The target is a DUF4352 domain-containing protein from Mediterraneibacter.

Target sequence: MEIYENSGIDTSKVNYDTKIIEVSVCLKNTTEEEKEVPITYLSLETTGVGTAISQELLMGNSEHYGSMVEKLEPGEEKVVTYPYEICSIWFHKKDWKNIEMRSFWMTFASYPDKIVLYL

Starting minibinder sequence: SPAVLDLDGGSVEILMALLKIPGGGVSAIIYAVIFESDKFASDEEVMEFAKEVLRREAPELTEREFELALRRVRRNLRFYRRLRRR

Modelled complex:
Amino acid sequence: MEIYENSGIDTSKVNYDTKIIEVSVCLKNTTEEEKEVPITYLSLETTGVGTAISQELLMGNSEHYGSMVEKLEPGEEKVVTYPYEICSIWFHKKDWKNIEMRSFWMTFASYPDKIVLYL
Amino acid sequence: SPAVLDLDGGSVEILMALLKIPGGGVSAIIYAVIFESDKFASDEEVMEFAKEVLRREAPELTEREFELALRRVRRNLRFYRRLRRR
Repeated sequence: MEIYENSGIDTSKVNYDTKIIEVSVCLKNTTEEEKEVPITYLSLETTGVGTAISQELLMGNSEHYGSMVEKLEPGEEKVVTYPYEICSIWFHKKDWKNIEMRSFWMTFASYPDKIVLYL
Repeated sequence: SPAVLDLDGGSVEILMALLKIPGGGVSAIIYAVIFESDKFASDEEVMEFAKEVLRREAPELTEREFELALRRVRRNLRFYRRLRRR
């Protein structure tokens, strides 16, 4: 709830449940040049459902989460955390009841290949 | 193994990732095990403790779900260890 309140989101009048799934990633720039990572290219997916990063939660909680674009100096390694929101109405009720035991993965949409990171 | 993000002729690697699903069920058990992990001499002892707690507190898990929960404990533990190196 605090994460939602910091983002100005009112949850009192909705007829569905949401969960904030946090994904933490350890990034390393292995090059000799500064790199910018457009983290919004990372999607959180599960069977039949995919979602992008929650920009509202990210911007409202910048002390807790990483940036929309992460800058890494040459050789820099850092850990950043990002919020993904999932909604109960995207799932069958029995699947939502067991959501904690559902398999998730991340995809990075790139042309021509998709990169998949299993979680 | 790391995932490589191709960013204009260079690469940034995702060395590891950790998923945190909120909940008062199995997720709460996993996080409690990680919170207690410093009390054990080895990661293997943490994993044995995790098995014991999961069997006791979540006996309804299928074998597949039990194995998934254990893999999540191990990933959380590895991530926790890496964060503490800083």

All structures here are computed, and each effect comes from a structure prediction model's assessment of the interface, not from a measurement.

## Proline in the second strand

What does Leu15Pro do to the starting binder, our first baseline? Predicted binding is far weaker, and the model cannot place the variant reliably. The binder's Leu15 forms a backbone hydrogen bond with the target's Cys26 and packs against target Cys26, Lys28 and Glu77. Proline has no backbone NH to donate and fits poorly in a strand, so it probably disrupts the pairing between the chains.

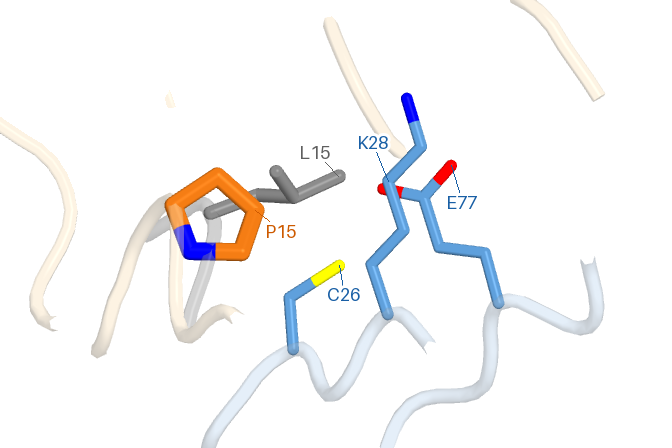
Leu15Pro near target Cys26, Lys28 and Glu77, with the old side chain in gray, the new one in orange and target residues in blue. In every panel, a dashed line is a polar contact in that particular model; the text counts only contacts that most of the models share.

## From acid to amide

How does Glu65Gln, in the binder's third helix, fare? Computed binding goes down. Gln65 still rests against the target's Met101 but lacks the glutamate's hydrogen bond to target Asn98. Binder Pro22 also loses its backbone hydrogen bond to target Lys19, as do Gly24 and Gly25 to target Glu100. In this setting, the neutral amide may leave that end of the interface looser.

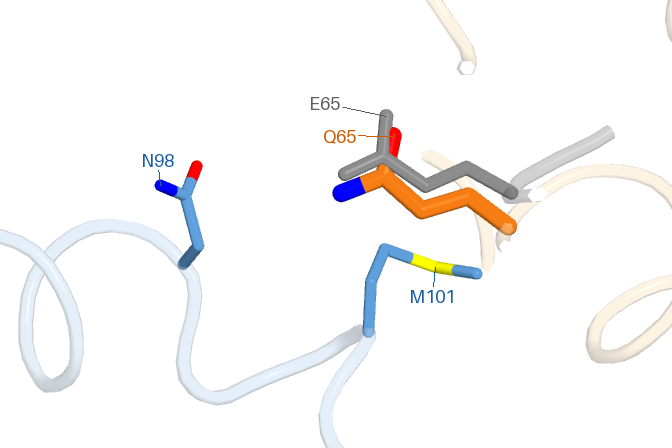
Glu65Gln beside target Asn98 and Met101.

## Changes along both strands

What about Leu5Val/Val12Thr/Lys20Glu? This variant is predicted to bind much worse, with no dependable placement. In the baseline, binder Leu5 touches target Phe108, Val12 sits among target Leu27, Asn29, Lys35 and Val37, and Lys20 pairs its backbone with target Glu22. Shortening a hydrophobic side chain, making another polar and putting an acid near an acid could each hurt, but their effects cannot be separated.

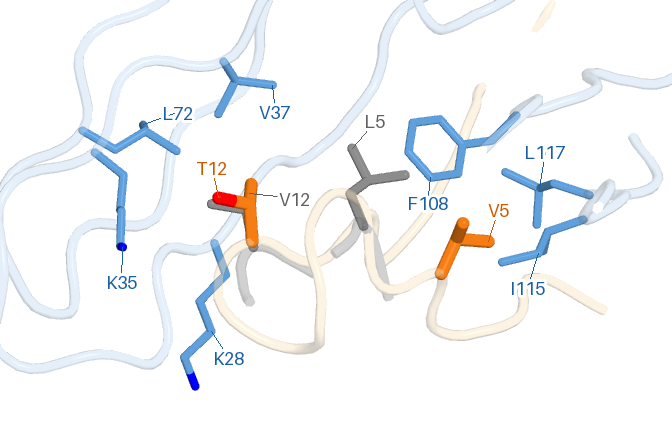
Val12Thr and Leu5Val, with target residues including Lys35, Val37 and Phe108.

## Histidine in the first helix

What happens with Ser27His? Computed binding drops sharply, and the model no longer settles on a complex. The binder's Ser27 hydrogen-bonds to target Glu100 through both its backbone and its hydroxyl. A bulky histidine ring probably cannot reproduce that close arrangement.

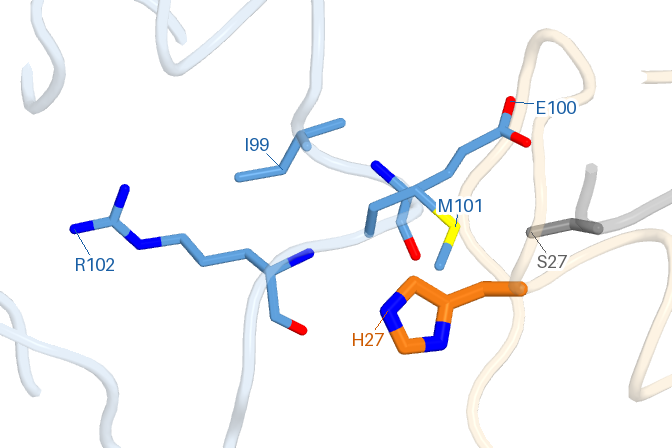
Ser27His laid onto the earlier design's pose, near target Ile99, Glu100, Met101 and Arg102.

## Near the N-terminus

Does Pro2Glu matter? Predicted binding is stronger, and this variant becomes the baseline. The binder's Pro2 had no consistent target contact, whereas Glu2 packs against target Leu117, presumably through the nonpolar part of its side chain. Removing proline may also suit the first strand. The gain comes even though binder Leu7 and Ser11 lose backbone hydrogen bonds to target Lys35 and Thr30.

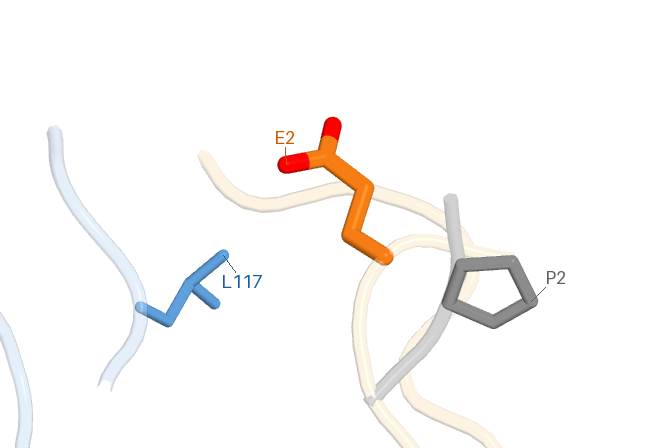
Pro2Glu next to target Leu117.

## Swapping hydrophobic helix residues

What comes of Val26Phe/Leu68Glu/Leu83Val? Computed binding goes down. Binder positions 26 and 68 still contact target Met101, but position 26 loses its backbone hydrogen bond to target Glu100, as do Gly24 and Gly25. The shorter Val83 only grazes target Val79. Crowding, a charge beside methionine and reduced packing are all plausible causes, and none is tested alone.

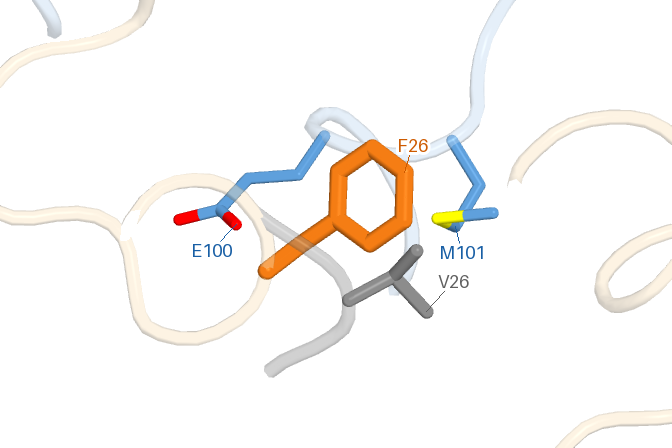
Val26Phe beside target Glu100 and Met101.

## The second strand and third helix together

How does Met16Ala/Glu65Gln/Arg82Tyr compare? It is predicted to bind better, and all three substitutions enter the baseline. The binder's Ala16 keeps the backbone hydrogen bond to target Cys26, which needs no long side chain. Tyr82 packs on Cys26 as arginine did, but gives up the salt bridge to target Glu77, while Gln65 again lacks the bond to target Asn98.

Elsewhere, binder Ser11 regains its bond to target Thr30, and Leu68 and Arg75 reach target Arg102 and Leu117. Since Glu65Gln was unfavorable alone, its companions may be compensating, but no single substitution can take the credit.

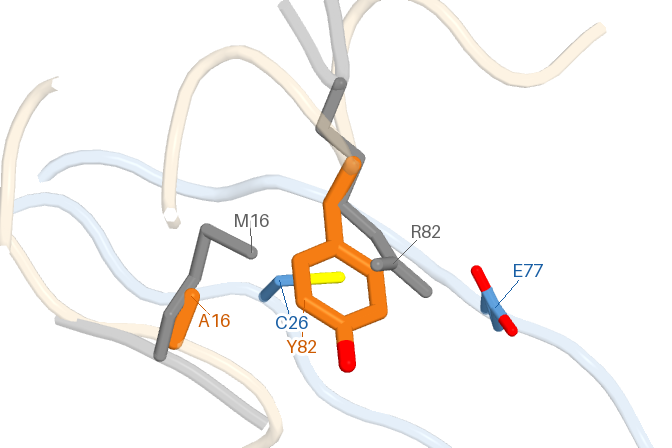
Met16Ala and Arg82Tyr near target Cys26 and Glu77.

## The loop after the second strand

What is the effect of Pro22Leu? Predicted binding is much weaker. The binder's Pro22 lies against target Lys19 and Ile20. Leucine contacts target Ile20 and Glu22 instead, and even adds a backbone hydrogen bond to Ile20, but neighboring binder Ile21 loses touch with target Ile99 and Phe104. Proline's rigidity may hold the loop in a shape worth more than the new bond.

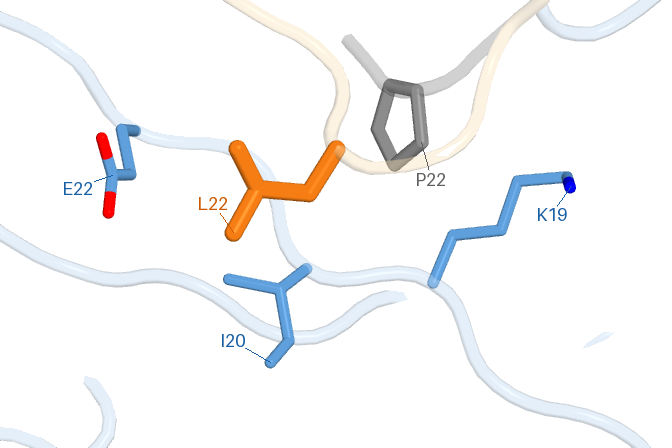
Pro22Leu with target Lys19, Ile20 and Glu22.

## A shorter side chain at position 19

Where does Leu19Val lead? Computed binding goes up, and the substitution is carried forward. The binder's Leu19 touched target Ile21, Phe104 and Leu119, and valine keeps only Leu119. Meanwhile, binder Leu18 gains contact with target Ser24, and Pro22 with target Ile21. Valine favors strand conformations, and its smaller size may let the neighboring residues settle against the target.

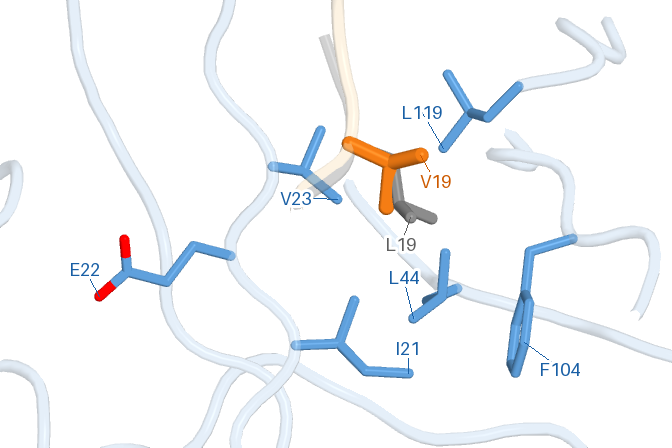
Leu19Val among target residues including Ile21, Phe104 and Leu119.

## A longer side chain at position 17

And Ala17Met? The variant is predicted to bind far worse, and its position on the target becomes uncertain. The binder's Ala17 makes only glancing contact with target Ser24, Val25, Leu117 and Leu119. That could look like a cavity waiting to be filled, but the result suggests there is too little room for a long side chain.

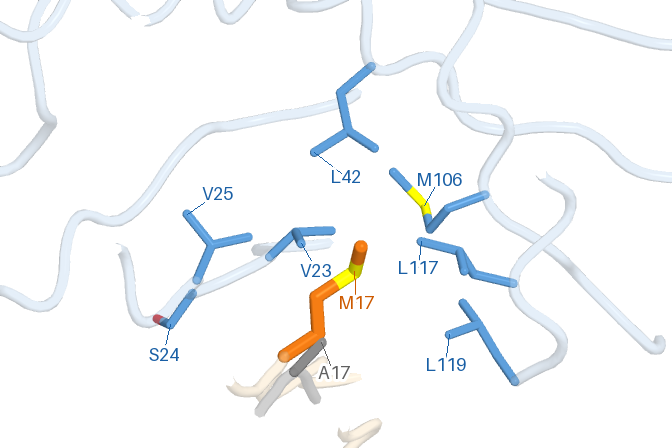
Ala17Met amid target residues including Ser24, Val25, Leu117 and Leu119.

## A valine and two alanines

What does Ser11Val/Val53Ala/Leu68Ala do? Computed binding falls steeply. The binder's Val11 preserves the backbone bonds to target Thr30, and position 53, in the second helix, has no consistent target contact before or after. The clearest local change is at 68, where leucine packed against target Met101 and Arg102 and alanine scarcely reaches Met101. That loss may contribute, although Val53Ala could also disturb the binder's own fold.

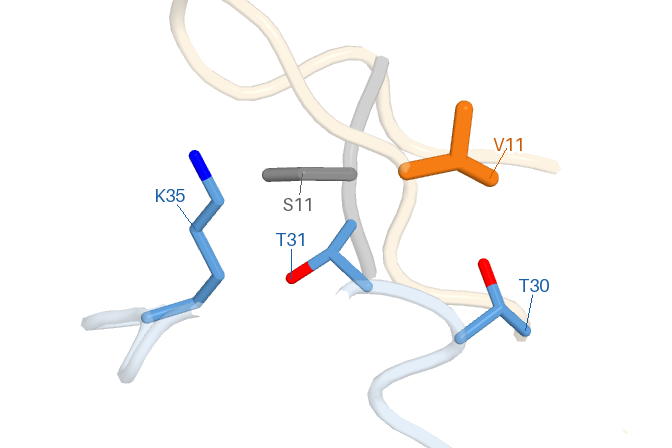
Ser11Val near target Thr30, Thr31 and Lys35.

## A ring in the first strand

How does the interface respond to Ala3Tyr? Predicted binding is far weaker, with no trustworthy arrangement of the chains. The binder's Ala3 already packs against target Phe108 using just a methyl group. Tyrosine is probably too large for such close quarters, however appealing a pair of aromatic rings might seem.

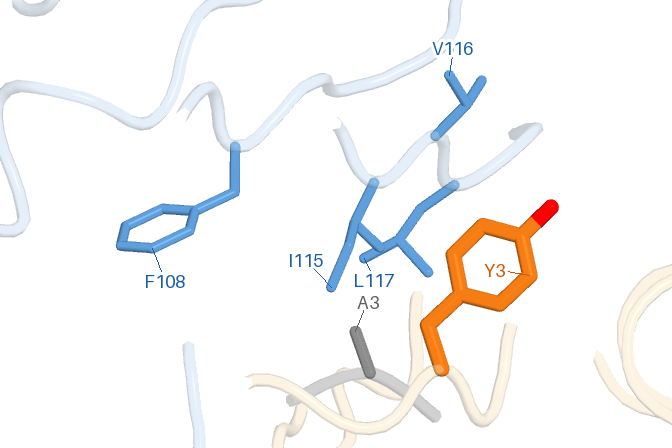
Ala3Tyr with target Phe108, Ile115, Val116 and Leu117.

## Resizing residues in the strand and helices

What follows from Ala17Gln/Val26Gly/Ala69Phe? Computed binding goes down a long way, and the model cannot dock the binder with confidence. Binder Gln17 puts a long, polar side chain where alanine brushed target Val25, Leu117 and Leu119. Gly26 removes a side chain that packed on target Met101, and Phe69 adds bulk where alanine just reached that same methionine. The result fits the crowding suggested by Ala17Met, but any of these substitutions could contribute.

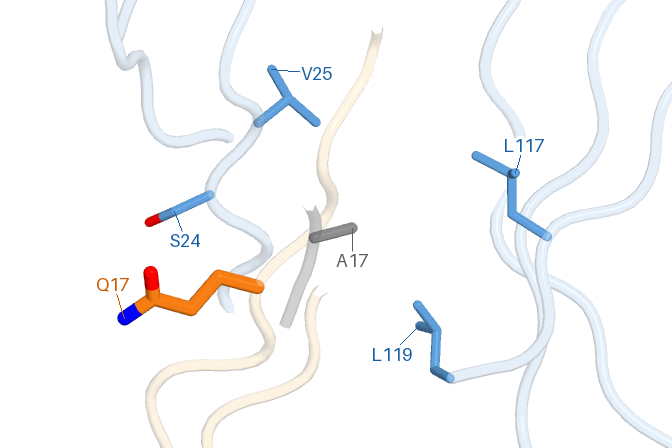
Ala17Gln near target Ser24, Val25, Leu117 and Leu119.

## Facing the target's C-terminus

What difference does Arg71Phe make? Predicted binding is essentially unchanged, so the baseline keeps arginine. Both side chains at binder position 71 pack against target Tyr118 and Leu119. This contact seems to depend on nonpolar surface, which either arginine's long stem or an aromatic ring can supply.

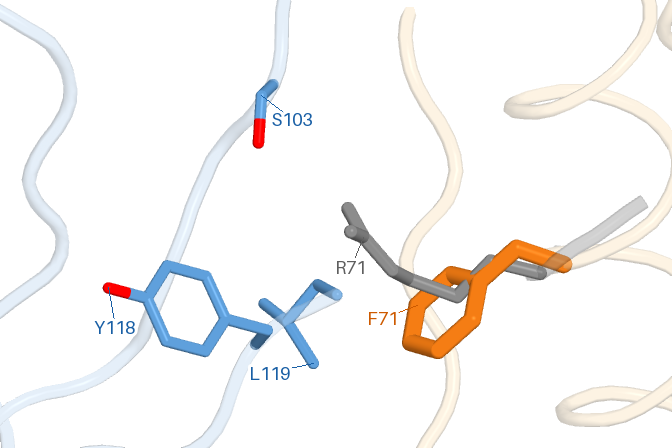
Arg71Phe beside target Ser103, Tyr118 and Leu119.

## The loop between the strands

How does Leu7Val play out? The variant is predicted to bind much worse, and no reliable complex emerges. The binder's Leu7 packs against target Val37 and Tyr41 while its backbone hydrogen-bonds to target Lys35. Valine may be too short to reach that patch, and its branching near the backbone may suit this loop less well than it suits the strand at position 19.

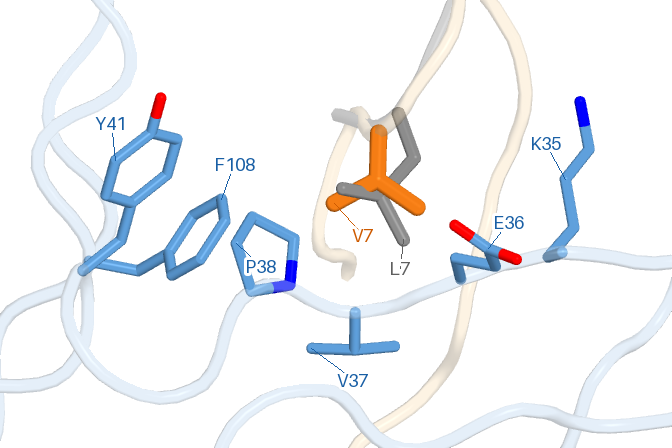
Leu7Val with target residues including Lys35, Val37 and Tyr41.

## Tyrosine at position 14

What does Ile14Tyr bring? Computed binding goes down sharply. The binder's Ile14 packs against target Val25 and Phe108; tyrosine keeps Phe108 but trades Val25 for Leu27. Binder Glu2, Leu18 and Arg71 lose their contacts with target Leu117, Ser24 and Tyr118, respectively. The large ring may be shifting the binder out of place, and a new hydrogen bond from binder Tyr82 to target Glu77 does not compensate.

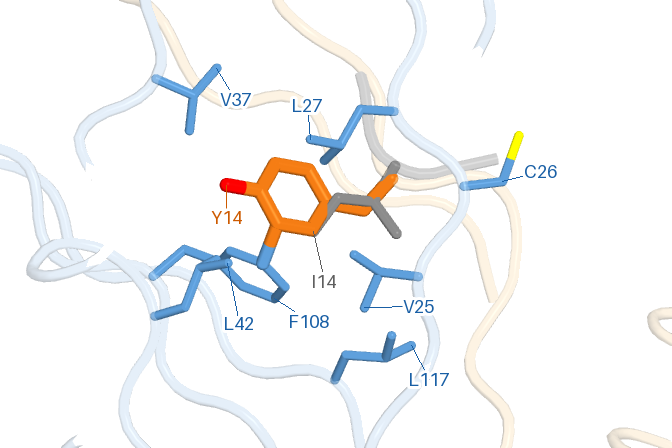
Ile14Tyr among target residues including Val25, Leu27 and Phe108.

## Tyrosine at position 11

And what about Ser11Tyr? Computed binding stays about level, and the baseline retains serine. The binder's Tyr11 still hydrogen-bonds to target Thr30 through its backbone, although the direct backbone-to-backbone link is gone. Serine, valine and tyrosine all keep a bond to Thr30, which suggests that the side chain matters little here.

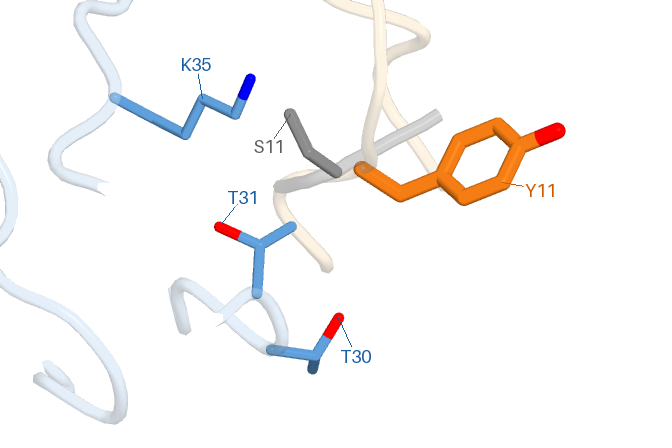
Ser11Tyr near target Thr30, Thr31 and Lys35.

## Phenylalanine in the third helix

How does Leu68Phe turn out? Predicted binding is weaker. The binder's Phe68 keeps leucine's contacts with target Met101 and Arg102 and adds Ser103. However, binder Gly24 loses its hydrogen bond to target Glu100, and Arg71 no longer packs on target Tyr118. The ring may nudge its neighbors away. Together with the glutamate and alanine variants, which carried other substitutions too, this suggests that leucine is a good fit.

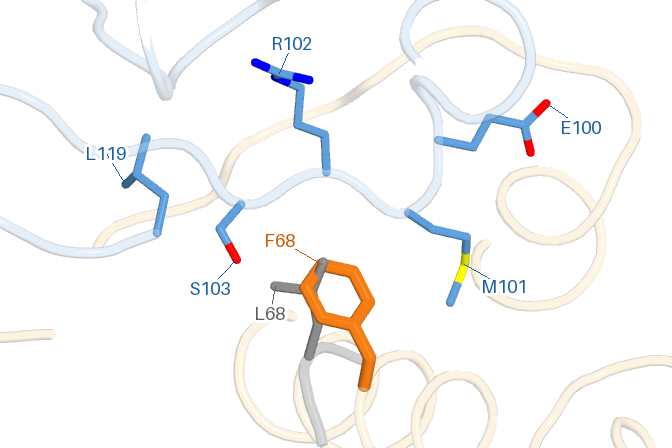
Leu68Phe with target residues including Met101, Arg102 and Ser103.

## What this target wants

The best design carries Pro2Glu/Met16Ala/Leu19Val/Glu65Gln/Arg82Tyr. Its predicted binding is far stronger than that of the starting design, and the model is confident in its interface.

Final sequence: SEAVLDLDGGSVEILAALVKIPGGGVSAIIYAVIFESDKFASDEEVMEFAKEVLRREAPELTERQFELALRRVRRNLRFYRYLRRR

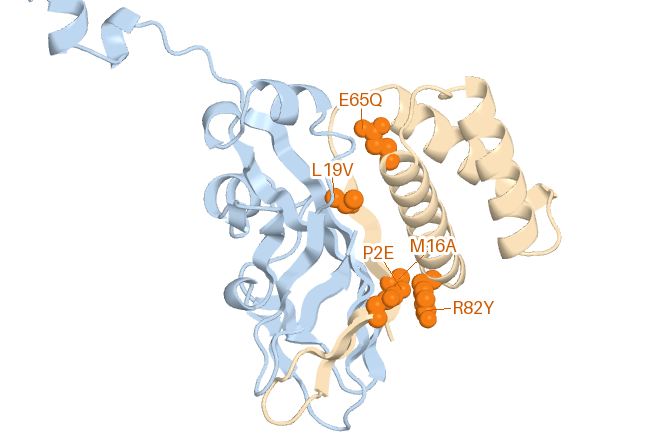
The final complex, with the target in pale blue, the binder in pale orange and side chains that differ from the start as orange spheres.

The predictions favor a binder whose second strand pairs with the target's backbone at Glu22, Ser24, Cys26, Lys28 and Thr30. Along that binder strand, they favor Leu15 over proline, a compact hydrophobic residue such as isoleucine at 14, a small alanine at 17, and valine over leucine at 19. Position 11 looks more permissive.

Next to this pairing, the target's Val37, Tyr41, Phe108 and Leu117 call for well-matched nonpolar surface. The favored binder has Glu2 in place of proline, a small Ala3 and the reach of Leu7. Leu5 and Val12 also pack here, though neither was changed alone.

Around the target's Glu100 and Met101, the predictions favor the small hydrogen-bonding side chain of binder Ser27 and a medium-sized hydrophobic Leu68, with the rigid Pro22 in the nearby loop. Binder Arg72 and Arg75 add hydrogen bonds to the target's backbone but remain untested, while position 71 accepts arginine or phenylalanine. Ala16, Gln65 and Tyr82 are supported only as a set.

The predictions argue against proline within the paired strand, shortening binder Leu7, loosening the loop at 22, and adding bulk at binder positions 3, 14, 17, 27 or 68.